Mutating a nanobody against human neudesin

A tyrosine stands out on the surface considered here, in the cytochrome b5 heme-binding domain of human neudesin. It follows a proline in a loop, and offers a partner both a flat aromatic ring and a hydroxyl group.

Target sequence: VRLFTEEELARYGGEEEDQPIYLAVKGVVFDVTSGKEFYGRGAPYNALTGKDSTRGVAKMSLDPADLTHDTTGLTAKELEALDEVF

Starting nanobody (VHH) sequence: QVQLQESGGGLVQAGGSLRLSCAASGRDLILYNVGWYRQAPGKEREFVATIMLFDYTKYADSVKGRFTISRDNAKNTVYLQMNSLKPEDTAVYYCAAGPWLRGFLGPVREEFYAYWGQGTQVTVSS

Computed backbone of the complex, before any changes:
């Protein structure tokens, strides 16, 4: 079992071309390297990478305030959306 | 669950235009990548176009500049505007939807689309 600290995960935010790209949702790490077109440096969804982006995924949001694991105040519909990821 | 229904197919002369619609029920399509695929008789189904979160789009090379994918979230509908149609565009066109996170691993791969419509026939005569 591989566990990532917040600092370790941050290394995989698509800044280095020769490193994998990871993001986490509800504490589960997804390897999105094959989706570099969308997750890599300068790509549309890069802001979600290198961190637990649970809130952003649930809210369909790239607002900097939503780039966090914090689920406080999420609606039932938004929480249901998280279940669609798994 | 998402149910998808295509419409707008038909017979058109080469050089003409058609607009296909993909109407969804059950869930809001804004949560999904939505793509169009087509299958001509005796051929494998092939990718045509997809629209993703924040309206980012991707097109097959064979349709770039001629086809435009768009969505209307208020009507929960995705459109494929097909211009400058050619006989080789003749096929059954399918709308497909998949959760946006899963689709980014391979947005042109059929296996990342969980829900499929029944298809609409487009026939382009010379």
């Amino acid at each position: 079992v591989r566990l990532f600290t917040e600092e370790e995960l941050a290394r995989y935010g698509g800044e280095e071309e020769d490193q994998p790209i990871y993001l986490a949702v509800k504490g589960v790490v997804f390897d999105v390297t094959s989706g570099k077109e969308f997750y890599g440096r300068g790509a549309p969804y890069n802001a979600l990478t290198g961190k637990d982006s649970t809130r952003g995924v649930a809210k369909m949001s790239l607002d900097p305030a939503d780039l966090t694991h914090d689920t406080t105040g999420l609606t039932a519909k938004e929480l249901e959306a998280l279940d669609e990821v798994f | 669950q998402v149910q998808l229904q295509e419409s707008g197919g038909g017979l058109v002369q080469a050089g003409g235009s058609l607009r296909l619609s993909c109407a969804a029920s059950g869930r809001d399509l804004i949560l999904y990548n939505v793509g169009w695929y087509r299958q001509a008789p005796g051929k494998e189904r092939e990718f045509v176009a997809t629209i993703m979160l924040f309206d980012y789009t991707k097109y097959a090379d064979s349709v770039k500049g001629r086809f435009t994918i768009s969505r209307d979230n208020a009507k929960n509908t995705v459109y494929l505007q097909m211009n400058s149609l050619k006989p080789e565009d003749t096929a059954v066109y399918y709308c497909a939807a998949g959760p946006w996170l899963r689709g980014f691993l391979g947005p042109v791969r059929e296996e990342f689309y969980a829900y499929w419509g029944q298809g609409t026939q487009v026939t382009v005569s010379s």

Residues are numbered sequentially along each chain, not by an antibody scheme, which makes that tyrosine the target's Tyr45. All structures and changes in binding described here come from computer prediction, not from laboratory measurement. Each variant is built from the best design so far, called the current lead, and is compared with it. The starting nanobody, which the model cannot place on the target with confidence, is the first lead.

Variant 1. In the binder's CDR3, Phe104 goes to Ile and Leu105 to Thr, and the model finds the nanobody more likely to bind. A defined complex emerges. Ile104 lies against the target's Phe30 and Val32 and makes a backbone hydrogen bond to its Tyr39, while Thr105 also rests on Val32. Compact, branched side chains may fit this patch better, though neither mutation can be credited alone. This variant becomes the current lead.

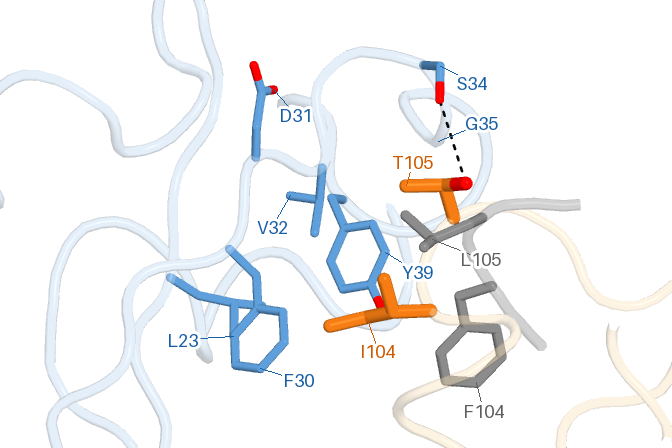
Binder Phe104 to Ile and Leu105 to Thr near target Phe30, Val32 and Tyr39, with old side chains gray, new ones orange and target residues blue. Each close-up shows one of several predicted models, with close polar atoms joined by dashes; a bond that most other predictions lack is treated as absent in the text.

Variant 2. Mutating Pro107 to Leu in CDR3 makes binding far less likely, by the model. The proline sits against the target's Phe38, and with leucine no reliable complex is predicted. Proline rings pair well with aromatic faces and also restrict the backbone, so leucine probably fails to preserve the local shape despite being hydrophobic. Pro107 stays.

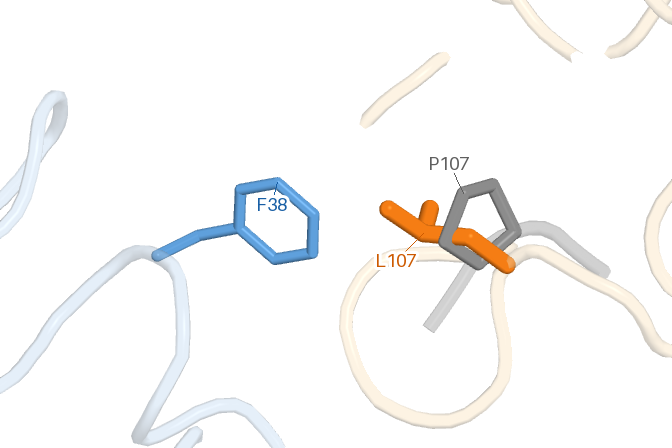
Binder Pro107 to Leu beside target Phe38.

Variant 3. With Tyr32 to Arg in CDR1 and Gly106 to His in CDR3, the nanobody is predicted to be more likely to bind. Tyr32 leaned on the target's Val85, whereas Arg32 forms a salt bridge with the neighboring Glu84. Position 106 only trades a glancing contact with target Phe38 for one with Ser34. Elsewhere, binder Pro99 and Trp100 gain contacts with target Phe86 and Leu48 respectively, and binder Leu101 pairs its backbone with that of Val85. Binder Leu31 loses touch with target Val57 and Leu82. Matching a positive charge to an acidic helix is a plausible reason for the gain, but it is not tested separately. Both mutations are carried forward.

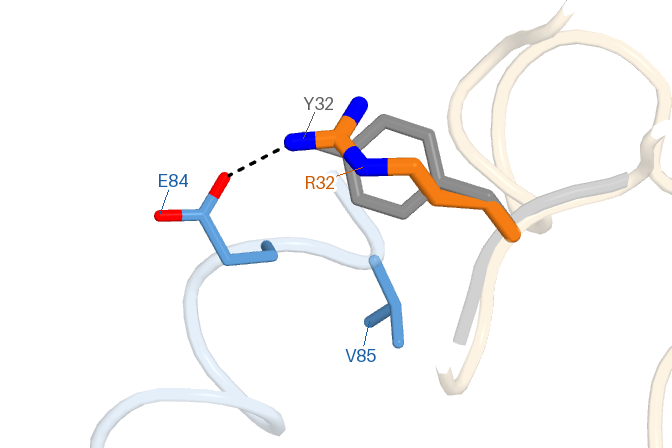
Binder Tyr32 to Arg beside target Glu84 and Val85.

Variant 4. Leu31 to Asn in CDR1, combined with Met52 to Arg in CDR2, leaves the nanobody far less likely to bind in the model. In the current lead, Leu31 touches the target's Met60, Ala81 and Val85, and Met52 touches its Phe38. The variant has no dependable placement. Both mutations put polar groups at nonpolar contacts, and this result alone cannot say which does the damage. The pair is dropped.

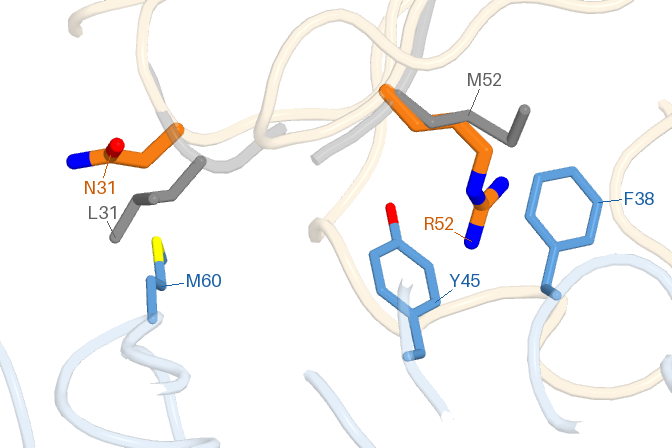
Binder Leu31 to Asn and Met52 to Arg near target Phe38, Tyr45 and Met60, with the old binder overlaid on the new pose.

Variant 5. CDR2 receives Tyr56 to His and Lys58 to Arg, and the model rates binding far less likely. Tyr56 nestles among the target's Phe38, Pro44 and Tyr45, and Lys58 forms a salt bridge with its Glu37. After the mutations, the model cannot settle on a complex. Histidine is smaller and more polar than tyrosine, and arginine presents its charge in a different shape from lysine, so either could upset the fit. The current lead stands.

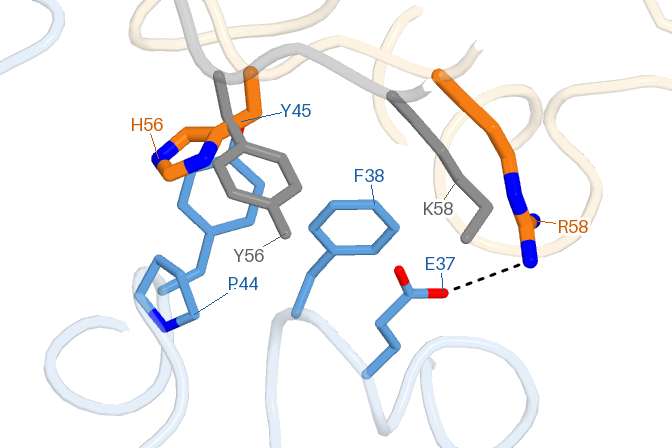
Binder Tyr56 to His and Lys58 to Arg near target Glu37, Phe38, Pro44 and Tyr45.

Variant 6. Leu31 to Val, Tyr56 to Met and Thr105 to Tyr, one in each CDR, give a nanobody that is less likely to bind, by the model. Val31 keeps the target's Met60 and Ala81 but misses Val85, and Met56 keeps its Pro44 and Tyr45 but misses Phe38. Thr105 touched target Val32 and Gly35 and hydrogen-bonded to Ser34; the bulkier Tyr105 lies over Phe30, Asp31 and Val32 without that bond. These losses may outweigh gains elsewhere, such as binder Trp100 meeting target Tyr45. None of the mutations is kept.

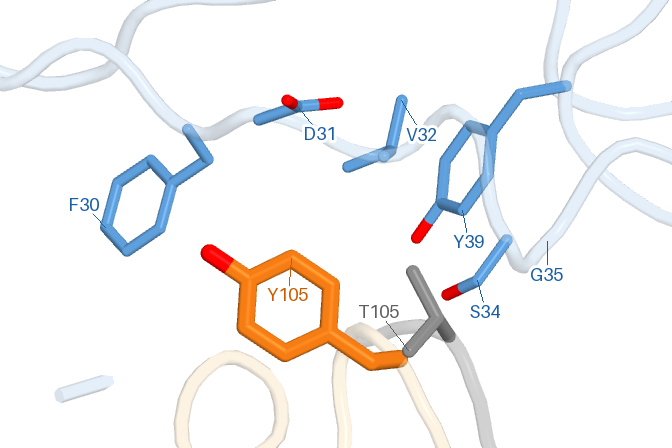
Binder Thr105 to Tyr near target Phe30, Asp31, Val32, Ser34 and Gly35.

Variant 7. When CDR3 takes Trp100 to Gln and Arg102 to Asn, predicted binding becomes far less likely. Trp100 fits against the target's Leu48, Val57 and Val85, and Arg102 hydrogen-bonds to the backbone of its Phe86. Without them, the nanobody's position is uncertain. Glutamine is probably a poor substitute for a large ring on this hydrophobic patch, although the shorter reach of Asn102 may matter too. Both original residues stay.

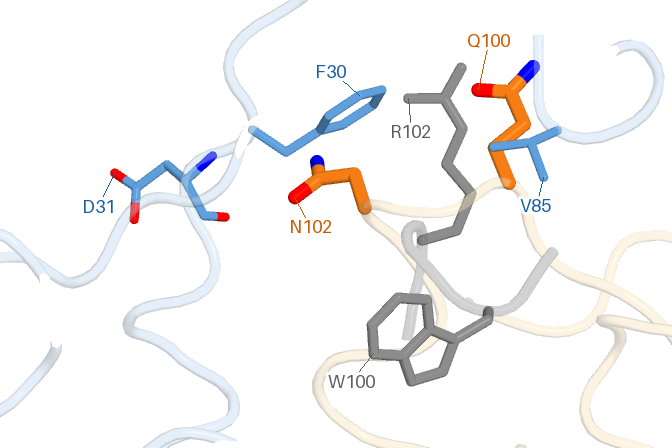
Binder Trp100 to Gln and Arg102 to Asn near target Phe30, Asp31 and Val85, with the old binder overlaid on the new pose.

Variant 8. On its own, Met52 to Arg makes the nanobody far less likely to bind, according to the model. Methionine's contact with target Phe38 gives way to a complex too uncertain to interpret. This mutation is therefore enough to produce a drop like that of variant 4, perhaps because this version of the interface cannot accommodate a long, charged side chain there. The current lead is unchanged.

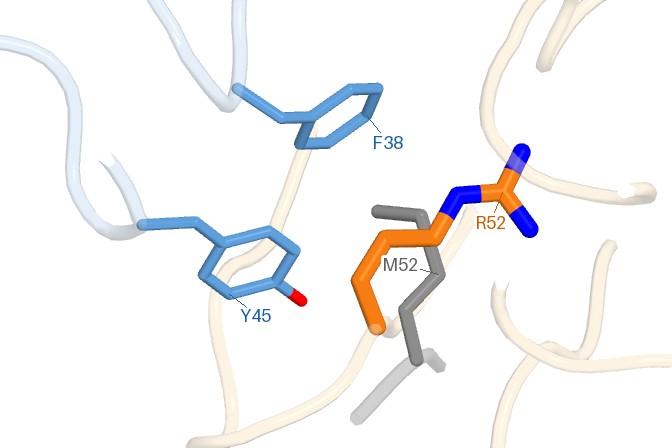
Binder Met52 to Arg near target Phe38 and Tyr45.

Variant 9. On its own, Leu31 to Asn makes the nanobody more likely to bind, according to the model. Asn31 retains leucine's contacts with the target's Ala81 and Val85 and gives up Met60, which does not explain the gain. Still, splitting variant 4 shows that a harmful mutation can hide a helpful one. Asn31 joins the current lead.

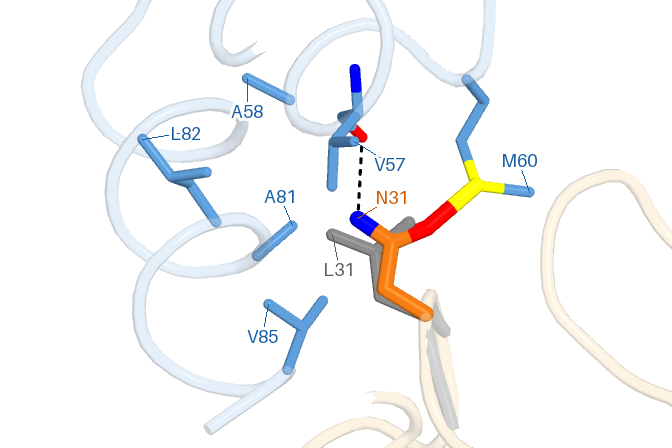
Binder Leu31 to Asn near target Met60, Ala81 and Val85.

Variant 10. After Phe54 to Ser in CDR2, the model judges binding far less likely. The phenyl ring sits among the target's Tyr45, Leu48, Met60, Ser61 and Leu62, whereas serine merely grazes Leu62. The nanobody shifts, and its Arg27 loses a salt bridge with target Glu84 and ends up near the like charge of target Lys77. The ring appears to be a hydrophobic anchor that helps position the other loops. Phe54 is retained.

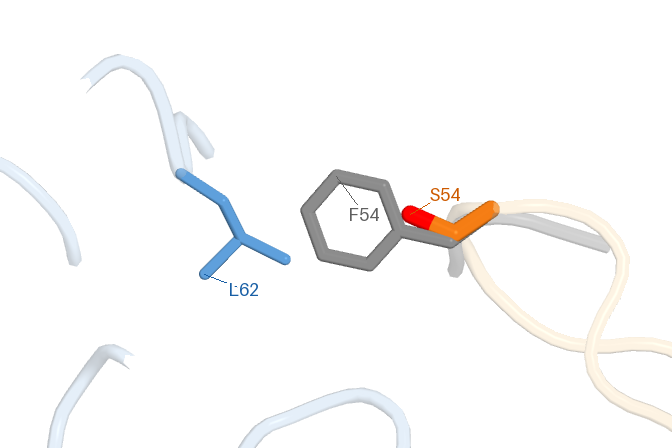
Binder Phe54 to Ser beside target Leu62, with the old binder overlaid on the new pose.

Variant 11. Ile30 to Ser in CDR1 and Tyr56 to Val in CDR2 together make binding more likely in the model. Ser30 touches target Met60, as isoleucine did. Val56 reaches the target's Phe38, Pro44 and Tyr45, where the current lead's tyrosine meets only Pro44 and Tyr45. New hydrogen bonds link binder Asn31 to target Glu84 and binder Trp100 to target Tyr45, while some packing is lost, including binder Leu53 on target Val57. Position 56 evidently needs no aromatic ring, though the gain cannot be assigned to either mutation. Both are carried forward.

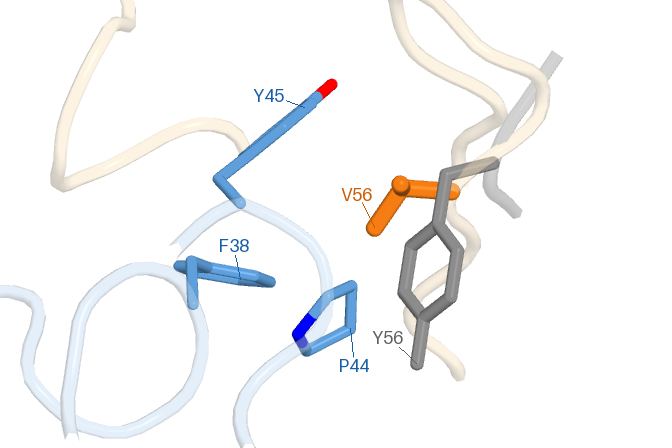
Binder Tyr56 to Val near target Phe38, Pro44 and Tyr45.

Variant 12. Met52 to Arg, applied to this newer lead, is far less likely to bind, by the model. This time a complex is predicted, with arginine on target Phe38 as methionine was. However, binder Asn31 loses its hydrogen bonds to target Glu84 and the Ala81 backbone, and binder Ser30 leaves target Met60. Despite some new contacts, the cost seems to fall on CDR1, beyond the mutated loop. The variant is set aside.

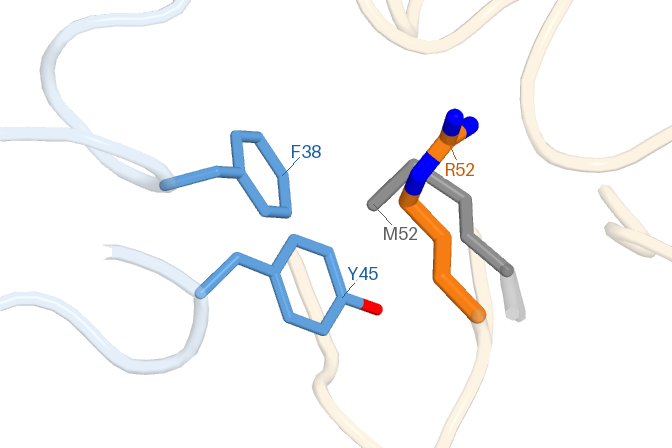
Binder Met52 to Arg with target Phe38 and Tyr45.

Variant 13. Pairing Met52 to Arg with Val108 to Asp in CDR3 leaves modelled binding far less likely. Arg52 again lies on target Phe38, and the same CDR1 contacts disappear. Neither valine nor aspartate at position 108 touches the target consistently, and the added mutation brings no rescue. The current lead remains.

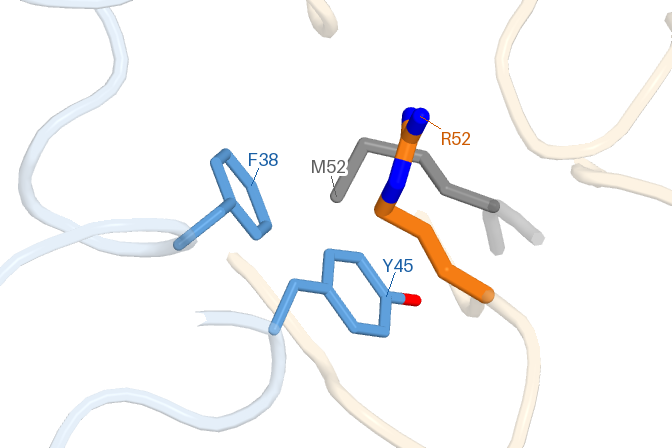
Binder Met52 to Arg alongside target Phe38 and Tyr45.

Variant 14. With Asp28 to Pro in CDR1, Met52 to Arg and Val108 to Asp, the nanobody is slightly more likely to bind than the current lead, by the model. Asp28 brushed target Lys77, while Pro28 and Asp108 make no lasting target contact. Arg52 now rests on target Tyr45 instead of Phe38. Binder Arg27 gains contact with target Glu80, and binder Thr105 loses its hydrogen bond to target Ser34. Only Pro28 separates this variant from variant 13, so it accounts for the recovery in this setting, possibly by stiffening CDR1. All three mutations are kept.

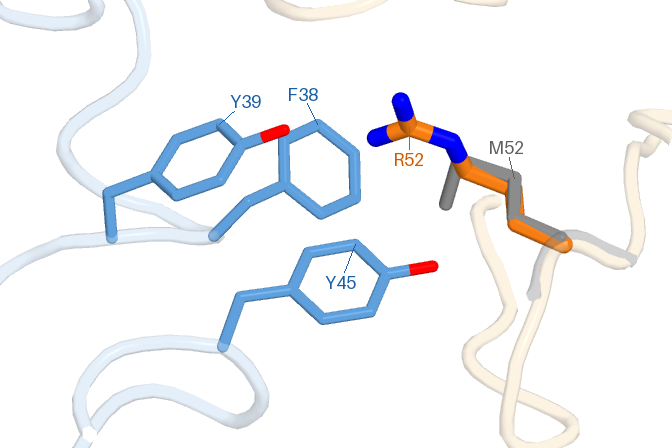
Binder Met52 to Arg near target Phe38, Tyr39 and Tyr45.

Variant 14 is the best design overall, and is predicted to be far more likely to bind than the starting nanobody, with a confidently modelled interface.

Final sequence: QVQLQESGGGLVQAGGSLRLSCAASGRPLSNRNVGWYRQAPGKEREFVATIRLFDVTKYADSVKGRFTISRDNAKNTVYLQMNSLKPEDTAVYYCAAGPWLRGITHPDREEFYAYWGQGTQVTVSS

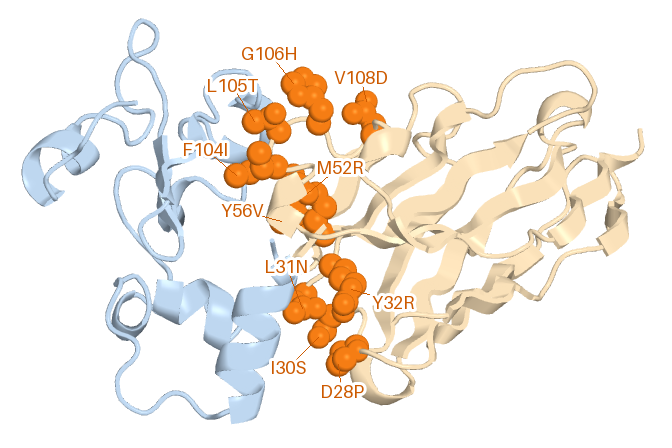
The whole final complex, with the target pale blue, the binder pale orange and side chains that differ from the start as orange spheres.

Against this target, the predictions favor a hydrophobic center built around Tyr45. Large aromatic side chains at binder positions 54 and 100 both meet that tyrosine, with Phe54 extending to the target's Met60 and Leu62, and Trp100 to its Leu48, Val57 and Val85. Compact side chains suit the neighboring surface: binder Val56 and Pro107 on target Phe38, and binder Ile104 and Thr105 on target Val32. Binder Leu101 and Arg102 add hydrogen bonds to the target's backbone at Val85 and Phe86.

Around that center, the predictions favor polar partners for the target's acidic residues: binder Arg27 and Arg32 facing the helix that carries Glu80 and Glu84, binder Asn31 hydrogen-bonding to the same helix, and binder Lys58 paired with target Glu37. They disfavor serine in place of the binder's Phe54, leucine in place of its Pro107, and smaller polar residues at 100 and 102 together. They also disfavor His56 paired with Arg58, and Val31 combined with Met56 and Tyr105. Methionine is the more dependable choice at binder position 52, where arginine is tolerated only in the design that also carries Pro28 and Asp108.